The target is an AraC effector-binding domain-containing protein from Paenibacillaceae, and the sequence here may be just one domain of it. Its binding site spans helices, strands and loops, mixing aromatic and aliphatic side chains with charged ones.

Target sequence: MSNVSPSAEPAVVAKPAFTIIGVTFTANLVEIMEQKLGKKAYETVLNRKQEIVSRLSDDVYLVQVYPYKPGFNAQVDAFTQYIGYVVTEETAPPEGMAVRSFPERQYVKVTHYGLESELSRTYDLVYGKWMRENGRHPDSFDFEIWDERYKPEQPDNEIDLYVALANSAEES

Starting binder, a 64-residue minibinder with two helices: MDDDDLTDEELRELIEEMREELDEQQEKADRFLERGEDSPDAIYRARSIILSAIKRFLRSFRLA

Modelled complex:
Amino acid sequence: MSNVSPSAEPAVVAKPAFTIIGVTFTANLVEIMEQKLGKKAYETVLNRKQEIVSRLSDDVYLVQVYPYKPGFNAQVDAFTQYIGYVVTEETAPPEGMAVRSFPERQYVKVTHYGLESELSRTYDLVYGKWMRENGRHPDSFDFEIWDERYKPEQPDNEIDLYVALANSAEES
Amino acid sequence: MDDDDLTDEELRELIEEMREELDEQQEKADRFLERGEDSPDAIYRARSIILSAIKRFLRSFRLA
């Protein structure tokens, strides 16, 4: 009898600070879909990968940064995406790209197994169920790491998700 | 044509579906906030509902 779910059990992990060089945009969800901003950014960062000489790996990081705002409505409120590569240090990016550093933080890490089209269920597990059950709250950003396991149209696809945690109640 | 691109009609339909889903999730979040009297916990739970809904559409078509 298997006890493995479609997604690995979410776990709290610490991850050191890191810096990304890549493409960024800030837009609401309607603009992103109408203008294909995510697809264009991804294609750009892949096509211009060799310009990012300080890469620590070939893994692609997709980062979402959300404004703190009660009543946030993605149809009209903008949020920011970064898609790029982790680099050794914060340096001037190539023209048309950005550099962004993220702090050392605790995250809920979960590995998604299966098609990319099923990914929302894994996010629901973290944001909807895990956060409530553990008395924890999300911070303002999350990210995915697309490494050699990234095969979005295949059932053996694996994507590591990291949802940043707000400061824990342990500190208060 | 077959390179991940949606037709104009398919894109319009997807955006309409997204608006309906986000409206439903926003109503759910708003009702939760009203019952929680703007407590910090209720605010974070409402936020999680919205963020989860966004992921459905942001990720449906490889950053469509």
């Amino acid at each position: 009898m298997s006890n493995v779910s479609p997604s690995a059990e979410p776990a709290v992990v610490a991850k050191p600070a890191f810096t990304i060089i890549g493409v960024t945009f800030t837009a609401n969800l309607v603009e992103i879909m109408e203008q294909k901003l995510g697809k264009k950014a991804y294609e750009t960062v892949l096509n211009r990968k060799q310009e990012i000489v300080s890469r620590l790996s070939d893994d692609v990081y997709l980062v979402q940064v959300y404004p703190y705002k009660p009543g946030f409505n993605a149809q009209v409120d903008a949020f920011t995406q970064y898609i790029g590569y982790v680099v050794t240090e914060e340096t001037a990016p190539p023209e048309g790209m950005a550099v962004r550093s993220f702090p050392e933080r605790q995250y809920v890490k979960v590995t998604h197994y299966g098609l990319e089209s099923e990914l929302s269920r894994t996010y629901d597990l973290v944001y909807g169920k895990w956060m409530r059950e553990n008395g924890r709250h999300p911070d303002s950003f999350d990210f995915e790491i697309w490494d050699e396991r990234y095969k979005p149209e295949q059932p053996d696809n694996e994507i590591d998700l990291y949802v940043a945690l707000a400061n824990s109640a342990e500190e208060s | 044509m077959d390179d991940d691109d949606l037709t104009d009609e398919e894109l319009r339909e997807l955006i309409e579906e997204m608006r309906e889903e986000l409206d439903e999730q926003q109503e759910k979040a708003d009702r939760f906030l009203e019952r929680g009297e703007d407590s910090p916990d209720a605010i974070y739970r409402a936020r999680s509902i919205i963020l989860s809904a966004i992921k459905r559409f942001l990720r449906s078509f490889r950053l469509a």

Every structure and outcome below was computed, and no affinity was measured.

## Variant 1

L11I/L22D/Q26V/L51S changed both helices. The binder's L22 had rested against target Q75 and its L51 against target Y66 and Y127, while its L11 and Q26 only grazed the surface. Introducing these changes gave a large decline in predicted binding. The variant could not be placed reliably, so there were no new contacts to read. Replacing two interface leucines with small polar residues probably cost hydrophobic packing.

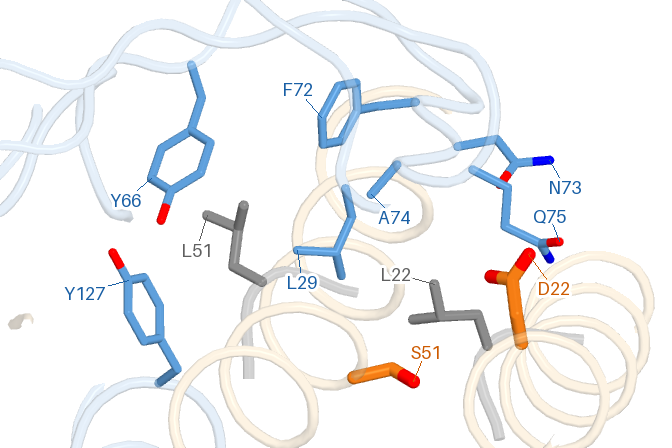
L51S and L22D, laid onto the earlier design's pose near target Y66, Q75 and Y127, with old side chains gray, new ones orange and target residues blue. Only one of the repeated predictions is pictured each time, with dashes for its possible hydrogen bonds; the text follows the consensus of the predictions, so the two can differ.

## Variant 2

F32I/F61G removed two binder phenylalanines, neither in steady contact with the target. What this did to predicted binding was improve it, and the variant became the running best. Neither new residue made steady contact either, although binder I43 now lay against target Y68 and P70. The benefit may have been indirect, and the contacts did not reveal its source.

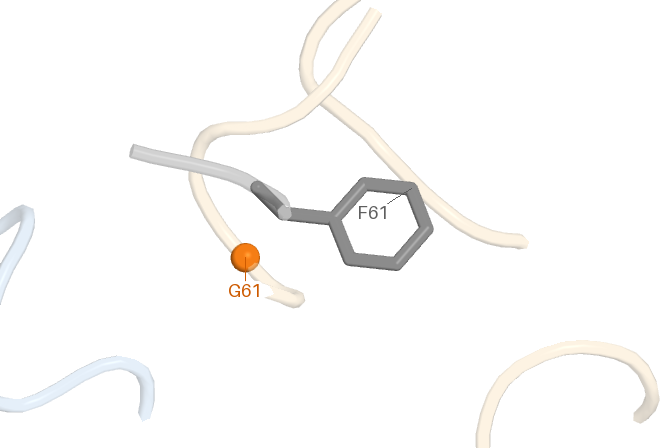
F61G, with no target residue close enough to be drawn.

## Variant 3

In R19K/I54L/L63Y, binder R19 had hydrogen-bonded to target Q75, binder I54 had packed against target L29, A74 and F79, and binder L63 had no steady partner. With these changes, predicted binding went up, and all three were carried forward. K19 still touched Q75 without the hydrogen bond, L54 kept A74 and F79, and Y63 only brushed the target. Binder Q26 gained a hydrogen bond to the backbone of target F72, which may have helped, but no single change could be credited.

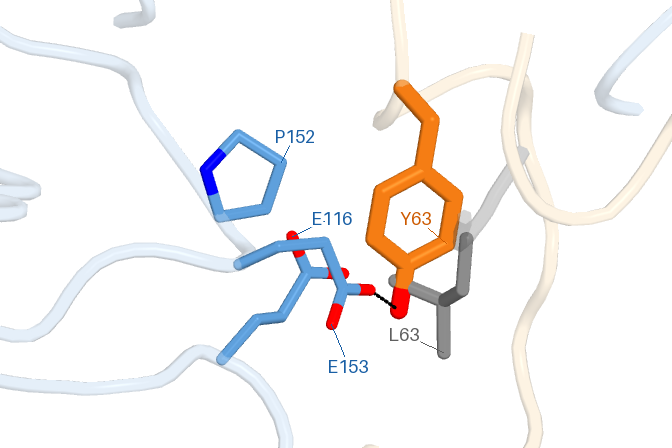
L63Y near target E116, P152 and E153, with the old binder laid onto the new pose.

## Variant 4

L22T/D23G/I50T/L54Q altered binder L22 and D23, which had met target Q75, and binder I50 and L54, which had covered target F72, A74 and F79. Predicted affinity fell far below the running best. T22 hydrogen-bonded to Q75, but G23 and T50 hardly reached their partners, and Q54 lost F79. Polar side chains probably suited this aromatic patch poorly, and glycine may have loosened the first helix.

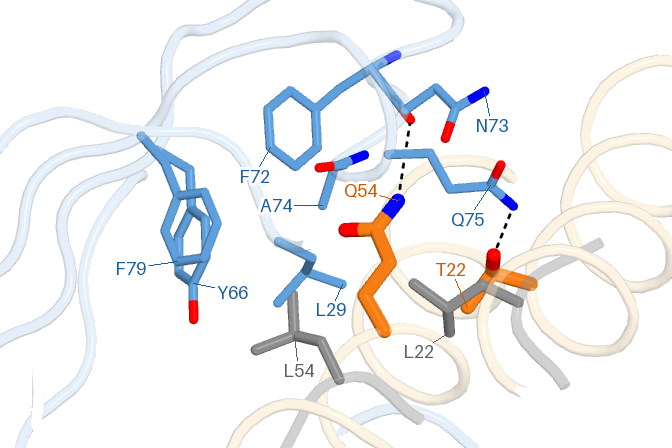
L54Q and L22T near target L29, F72, A74, Q75 and F79.

## Variant 5

P40A/S52T changed binder P40, which had no steady target contact, and binder S52, which hydrogen-bonded to target D124. Introducing the pair gave a decline in predicted binding. T52 leaned on D124 without the hydrogen bond, and A40 stayed off the target. The branched threonine may have aimed its hydroxyl less well, though losing the proline could also have mattered.

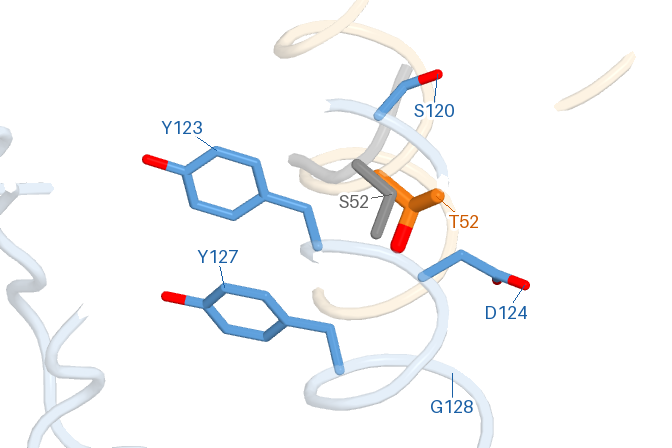
S52T near target Y123, D124 and Y127.

## Variant 6

Next came I43L/Y44A/L54F/G61A. Binder I43 had contacted target Y68 and P70, binder Y44 target H137 and P138, and binder L54 target A74 and F79; binder G61 just grazed target K39. The effect on predicted binding was a large reduction. L43 lost its contacts and A44 kept only H137, while F54 added target L29 and Y66, and A61 met target I32 and M33. Those gains apparently did not repay the lost packing, or the extra bulk disturbed the fit.

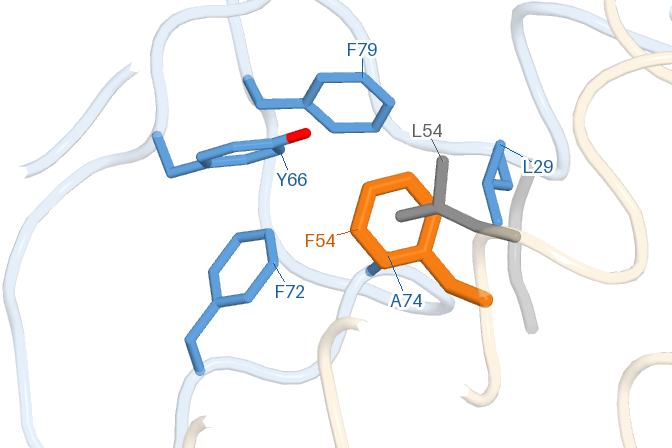
L54F among target L29, Y66, F72, A74 and F79.

## Variant 7

L54M/R56L/R62N replaced binder L54, against target A74 and F79, binder R56, against target S120, and binder R62, salt-bridged to target E116. Predicted binding went down. M54 added target Y66, L56 scarcely touched, and N62 traded the salt bridge for a backbone hydrogen bond with target K39. Binder S52 also lost its bond to target D124, as in variant 5, a possible shared cause.

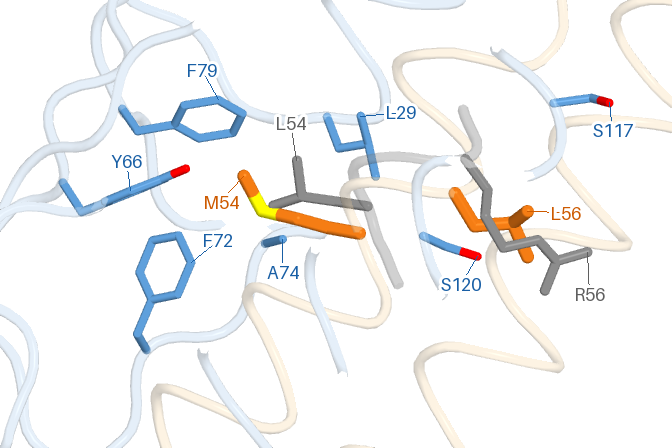
L54M and R56L near target Y66, A74, F79 and S120.

## Variant 8

D2E/I15E changed binder D2, which had no steady partner, and binder I15, which lay against target M33 and E34. Predicted affinity diminished versus the running best. E2 remained free, and E15 kept both neighbours but put a negative charge beside E34. Repulsion there, with poorer hydrophobic cover for M33, was the likeliest explanation.

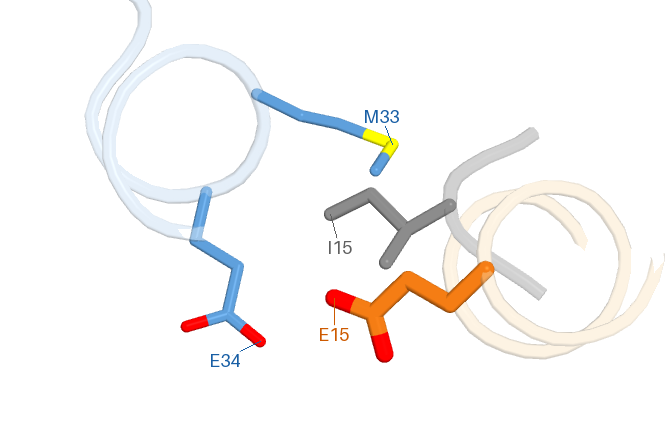
I15E beside target M33 and E34.

## Variant 9

In L11Y/R47Y/L58I/R62G, binder L11 and R47 had made only glancing contacts. Binder L58 had packed against target I32, Q64, F79 and Q81, and binder R62 had paired with target E116. Introducing the four gave an improvement in predicted binding, and this became the running best.

Y11 lay against target M33 and K36 and hydrogen-bonded to the M33 backbone. Y47 settled among target Y66, Y68 and F72, I58 met target L29, I32 and F79, and G62 gave up the salt bridge. Binder K19 now paired with target E34. The tyrosines plausibly helped by turning loose contacts into broad packing, although no change was tested alone.

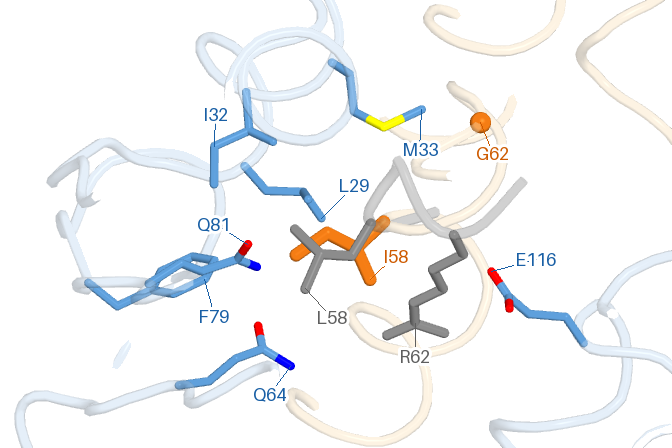
L58I and R62G near target L29, I32, F79 and E116.

## Variant 10

Q26H/Y63W changed binder Q26, hydrogen-bonded to the backbone of target F72, and binder Y63. In the running best, that tyrosine now sat against target G38, L62, Q81, I83 and W146 and hydrogen-bonded to Q81. The variant reduced predicted binding. H26 bonded to target N73 instead, and W63 lost I83, W146 and the hydrogen bond. Tryptophan was perhaps too bulky to seat in this pocket.

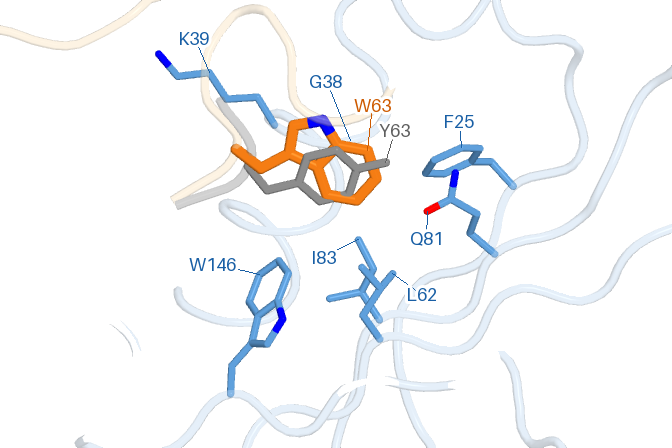
Y63W near target G38, L62, Q81, I83 and W146.

## Variant 11

D4E/I50P/L51I/Y63F altered binder D4, paired with target K39; binder I50 and L51, against target F72, Y66 and Y127; and binder Y63 in its pocket. Predicted binding went down steeply. The old contacts largely survived, but F63 had no hydroxyl to offer target Q81, and binder K19 and Q26 lost their polar links. A proline within the second helix probably strained it, so the missing hydroxyl could not take all the blame.

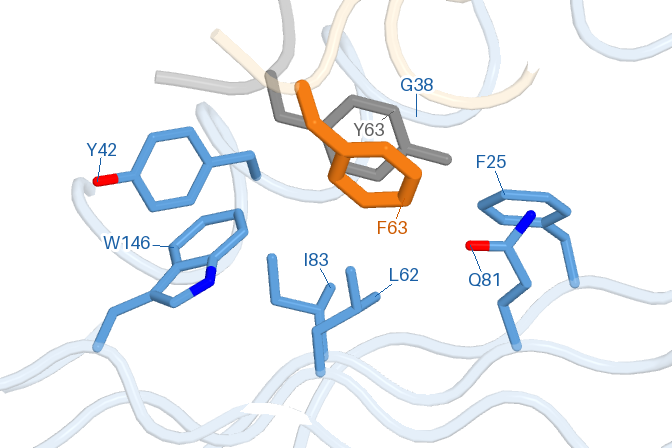
Y63F near target L62, Q81, I83 and W146.

## Variant 12

In D2S/I43E/S48A/L54M, binder D2 had been near the like-charged target E153, and binder I43 against target Y68 and P70. Binder S48 had hydrogen-bonded to the backbone of target Y127, and binder L54 had touched target L29, F72 and F79. Predicted affinity dropped below the running best. S2 hydrogen-bonded to E153, but E43 made only slight contact, A48 lost its bond, and M54 exchanged L29 and F72 for target Y66 and A74. The losses at 43 and 48 may have outweighed the relief of repulsion.

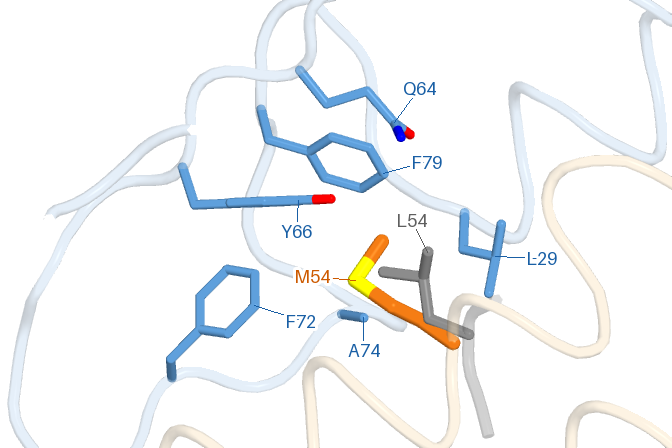
L54M among target L29, Y66, F72, A74 and F79.

## Variant 13

S48T/Y63Q changed the binder serine bonded to the backbone of target Y127 and the binder tyrosine in the pocket by target Q81. Introducing them gave a decline in predicted binding. T48 touched Y127 without the hydrogen bond, and Q63 retained only target G38. A flexible polar side chain was probably a poor substitute for a ring against target L62, I83 and W146.

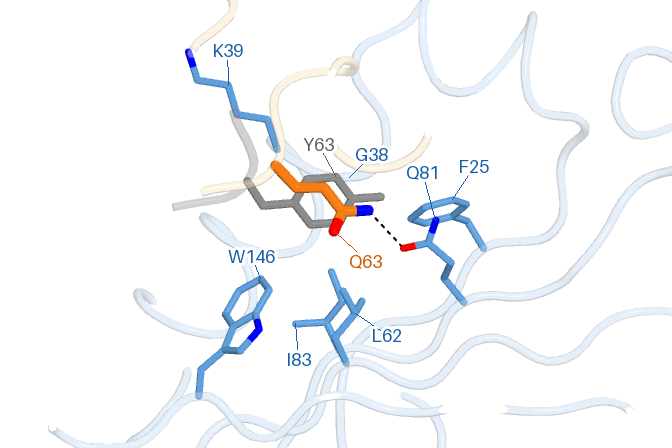
Y63Q near target G38, L62, Q81, I83 and W146.

## Variant 14

In M1Y/D38N/K55R, binder M1 and D38 had little or no target contact. Binder K55 had hydrogen-bonded to target Y66, lain along target Y123 and formed a salt bridge with target D142. The variant sharply reduced predicted binding. Y1 and N38 made no steady contact, and R55 kept only Y123. The bulkier guanidinium may have been hard to accommodate, leaving its charge unpaired.

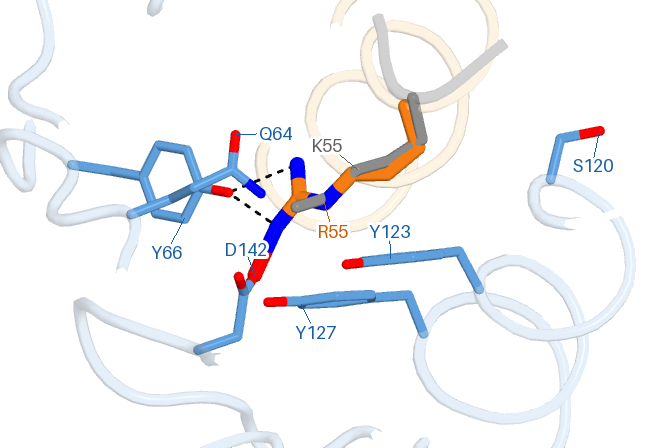
K55R near target Y66, Y123 and D142.

## Variant 15

Y11L/K19R/I32L/S48A changed binder Y11, anchored on target M33; binder K19, paired with target E34; binder I32, off the interface; and binder S48, bonded to target Y127. Predicted binding went down. L11 only skimmed the target, R19 hydrogen-bonded to target Q75 but lost the salt bridge, L32 stayed clear, and A48 lost its hydrogen bond. These losses supported a role for Y11 and S48 without isolating either.

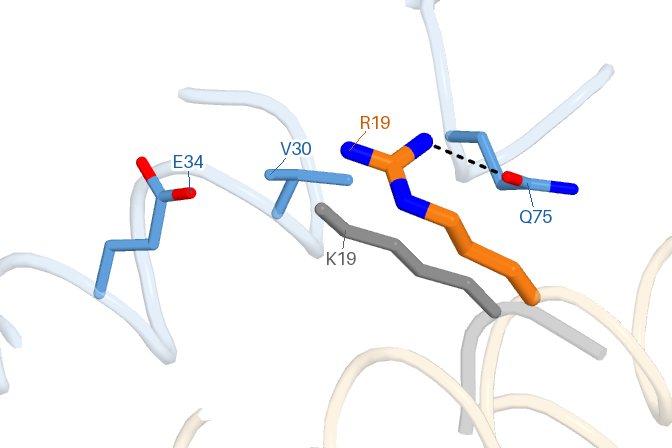
K19R near target V30, E34 and Q75.

## Variant 16

D2S/Y11L/I43E/I58L revisited binder D2 near target E153, binder Y11 on target M33 and K36, binder I43 on target Y68 and P70, and binder I58 on target L29, I32 and F79. Predicted affinity was greatly diminished. S2 had no steady partner, and L11 and E43 made only faint contact. L58 kept its neighbours and added target Q64, so weaker packing at 11 and 43 seemed the likelier cause.

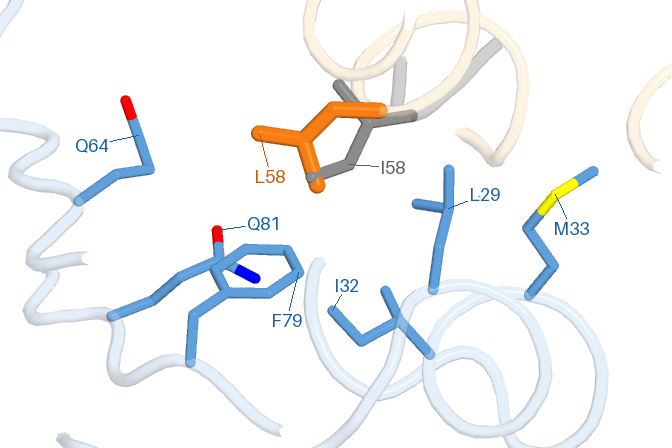
I58L near target L29, I32, Q64 and F79.

## Variant 17

D2K/K55I/R59Y changed binder D2 near target E153, binder K55 with its links to target Y66 and D142, and binder R59, salt-bridged to target E116 and E144. Introducing them gave essentially no shift in predicted binding, and the running best was kept. K2 made no steady contact. I55 packed against target L119, S120 and Y123, while Y59 lay against target L62, E116 and L119 and hydrogen-bonded to E144. New packing, perhaps with less repulsion at position 2, apparently offset the lost salt bridges.

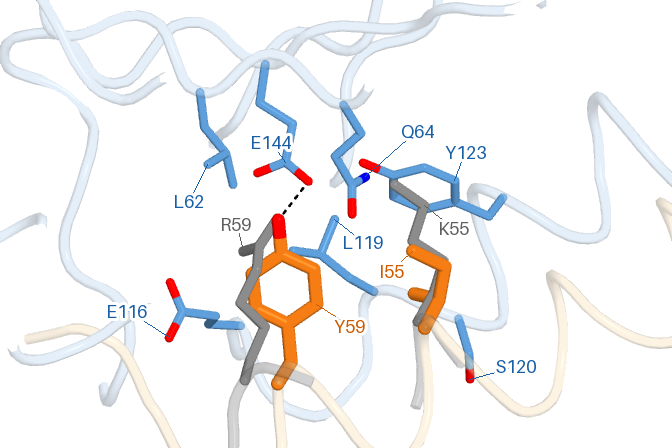
R59Y and K55I near target L62, E116, L119, Y123 and E144.

## The resulting design

The best design overall was variant 9, carrying L11Y/R19K/F32I/R47Y/I54L/L58I/F61G/R62G/L63Y. Its predicted binding was far better than that of the starting design, and its interface was modelled with confidence.

Final sequence: MDDDDLTDEEYRELIEEMKEELDEQQEKADRILERGEDSPDAIYRAYSIILSALKRFIRSGGYA

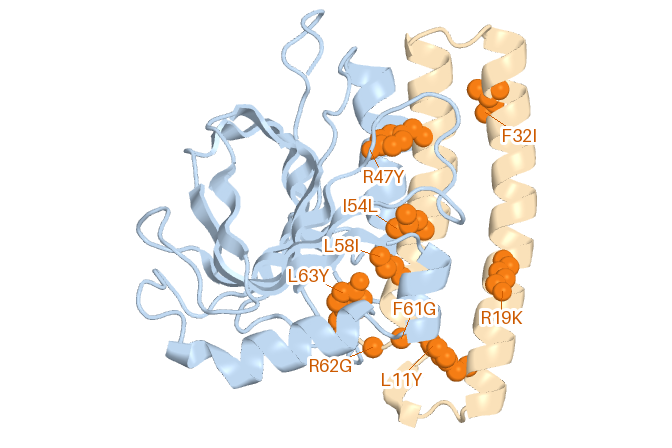
The whole final complex, with the target pale blue, the binder pale orange and side chains that differ from the start as orange spheres.

## What this target wants

The predictions favor a hydrophobic face on the binder's second helix. Binder I43, Y47, I50 and L51 covered the target's aromatic stretch of Y66, Y68, F72 and Y127, while binder L54 and I58 met target L29 and F79. On the first helix, they favor tyrosine at 11 and a nonpolar residue at 15, both against target M33. At binder position 63 they favor tyrosine, with a ring for target L62, I83 and W146 and a hydroxyl for target Q81.

Small serines at binder positions 48 and 52 suited the backbone of target Y127 and the side chain of target D124. Binder K55 and R59 matched target D142, E116 and E144, although isoleucine and tyrosine together did about as well.

The predictions argue against polar replacements on the hydrophobic face, an acid beside target E34, proline within the second helix, arginine at binder position 55, and phenylalanine or methionine at binder position 54. Every variant combined several changes, so these preferences remain inferences.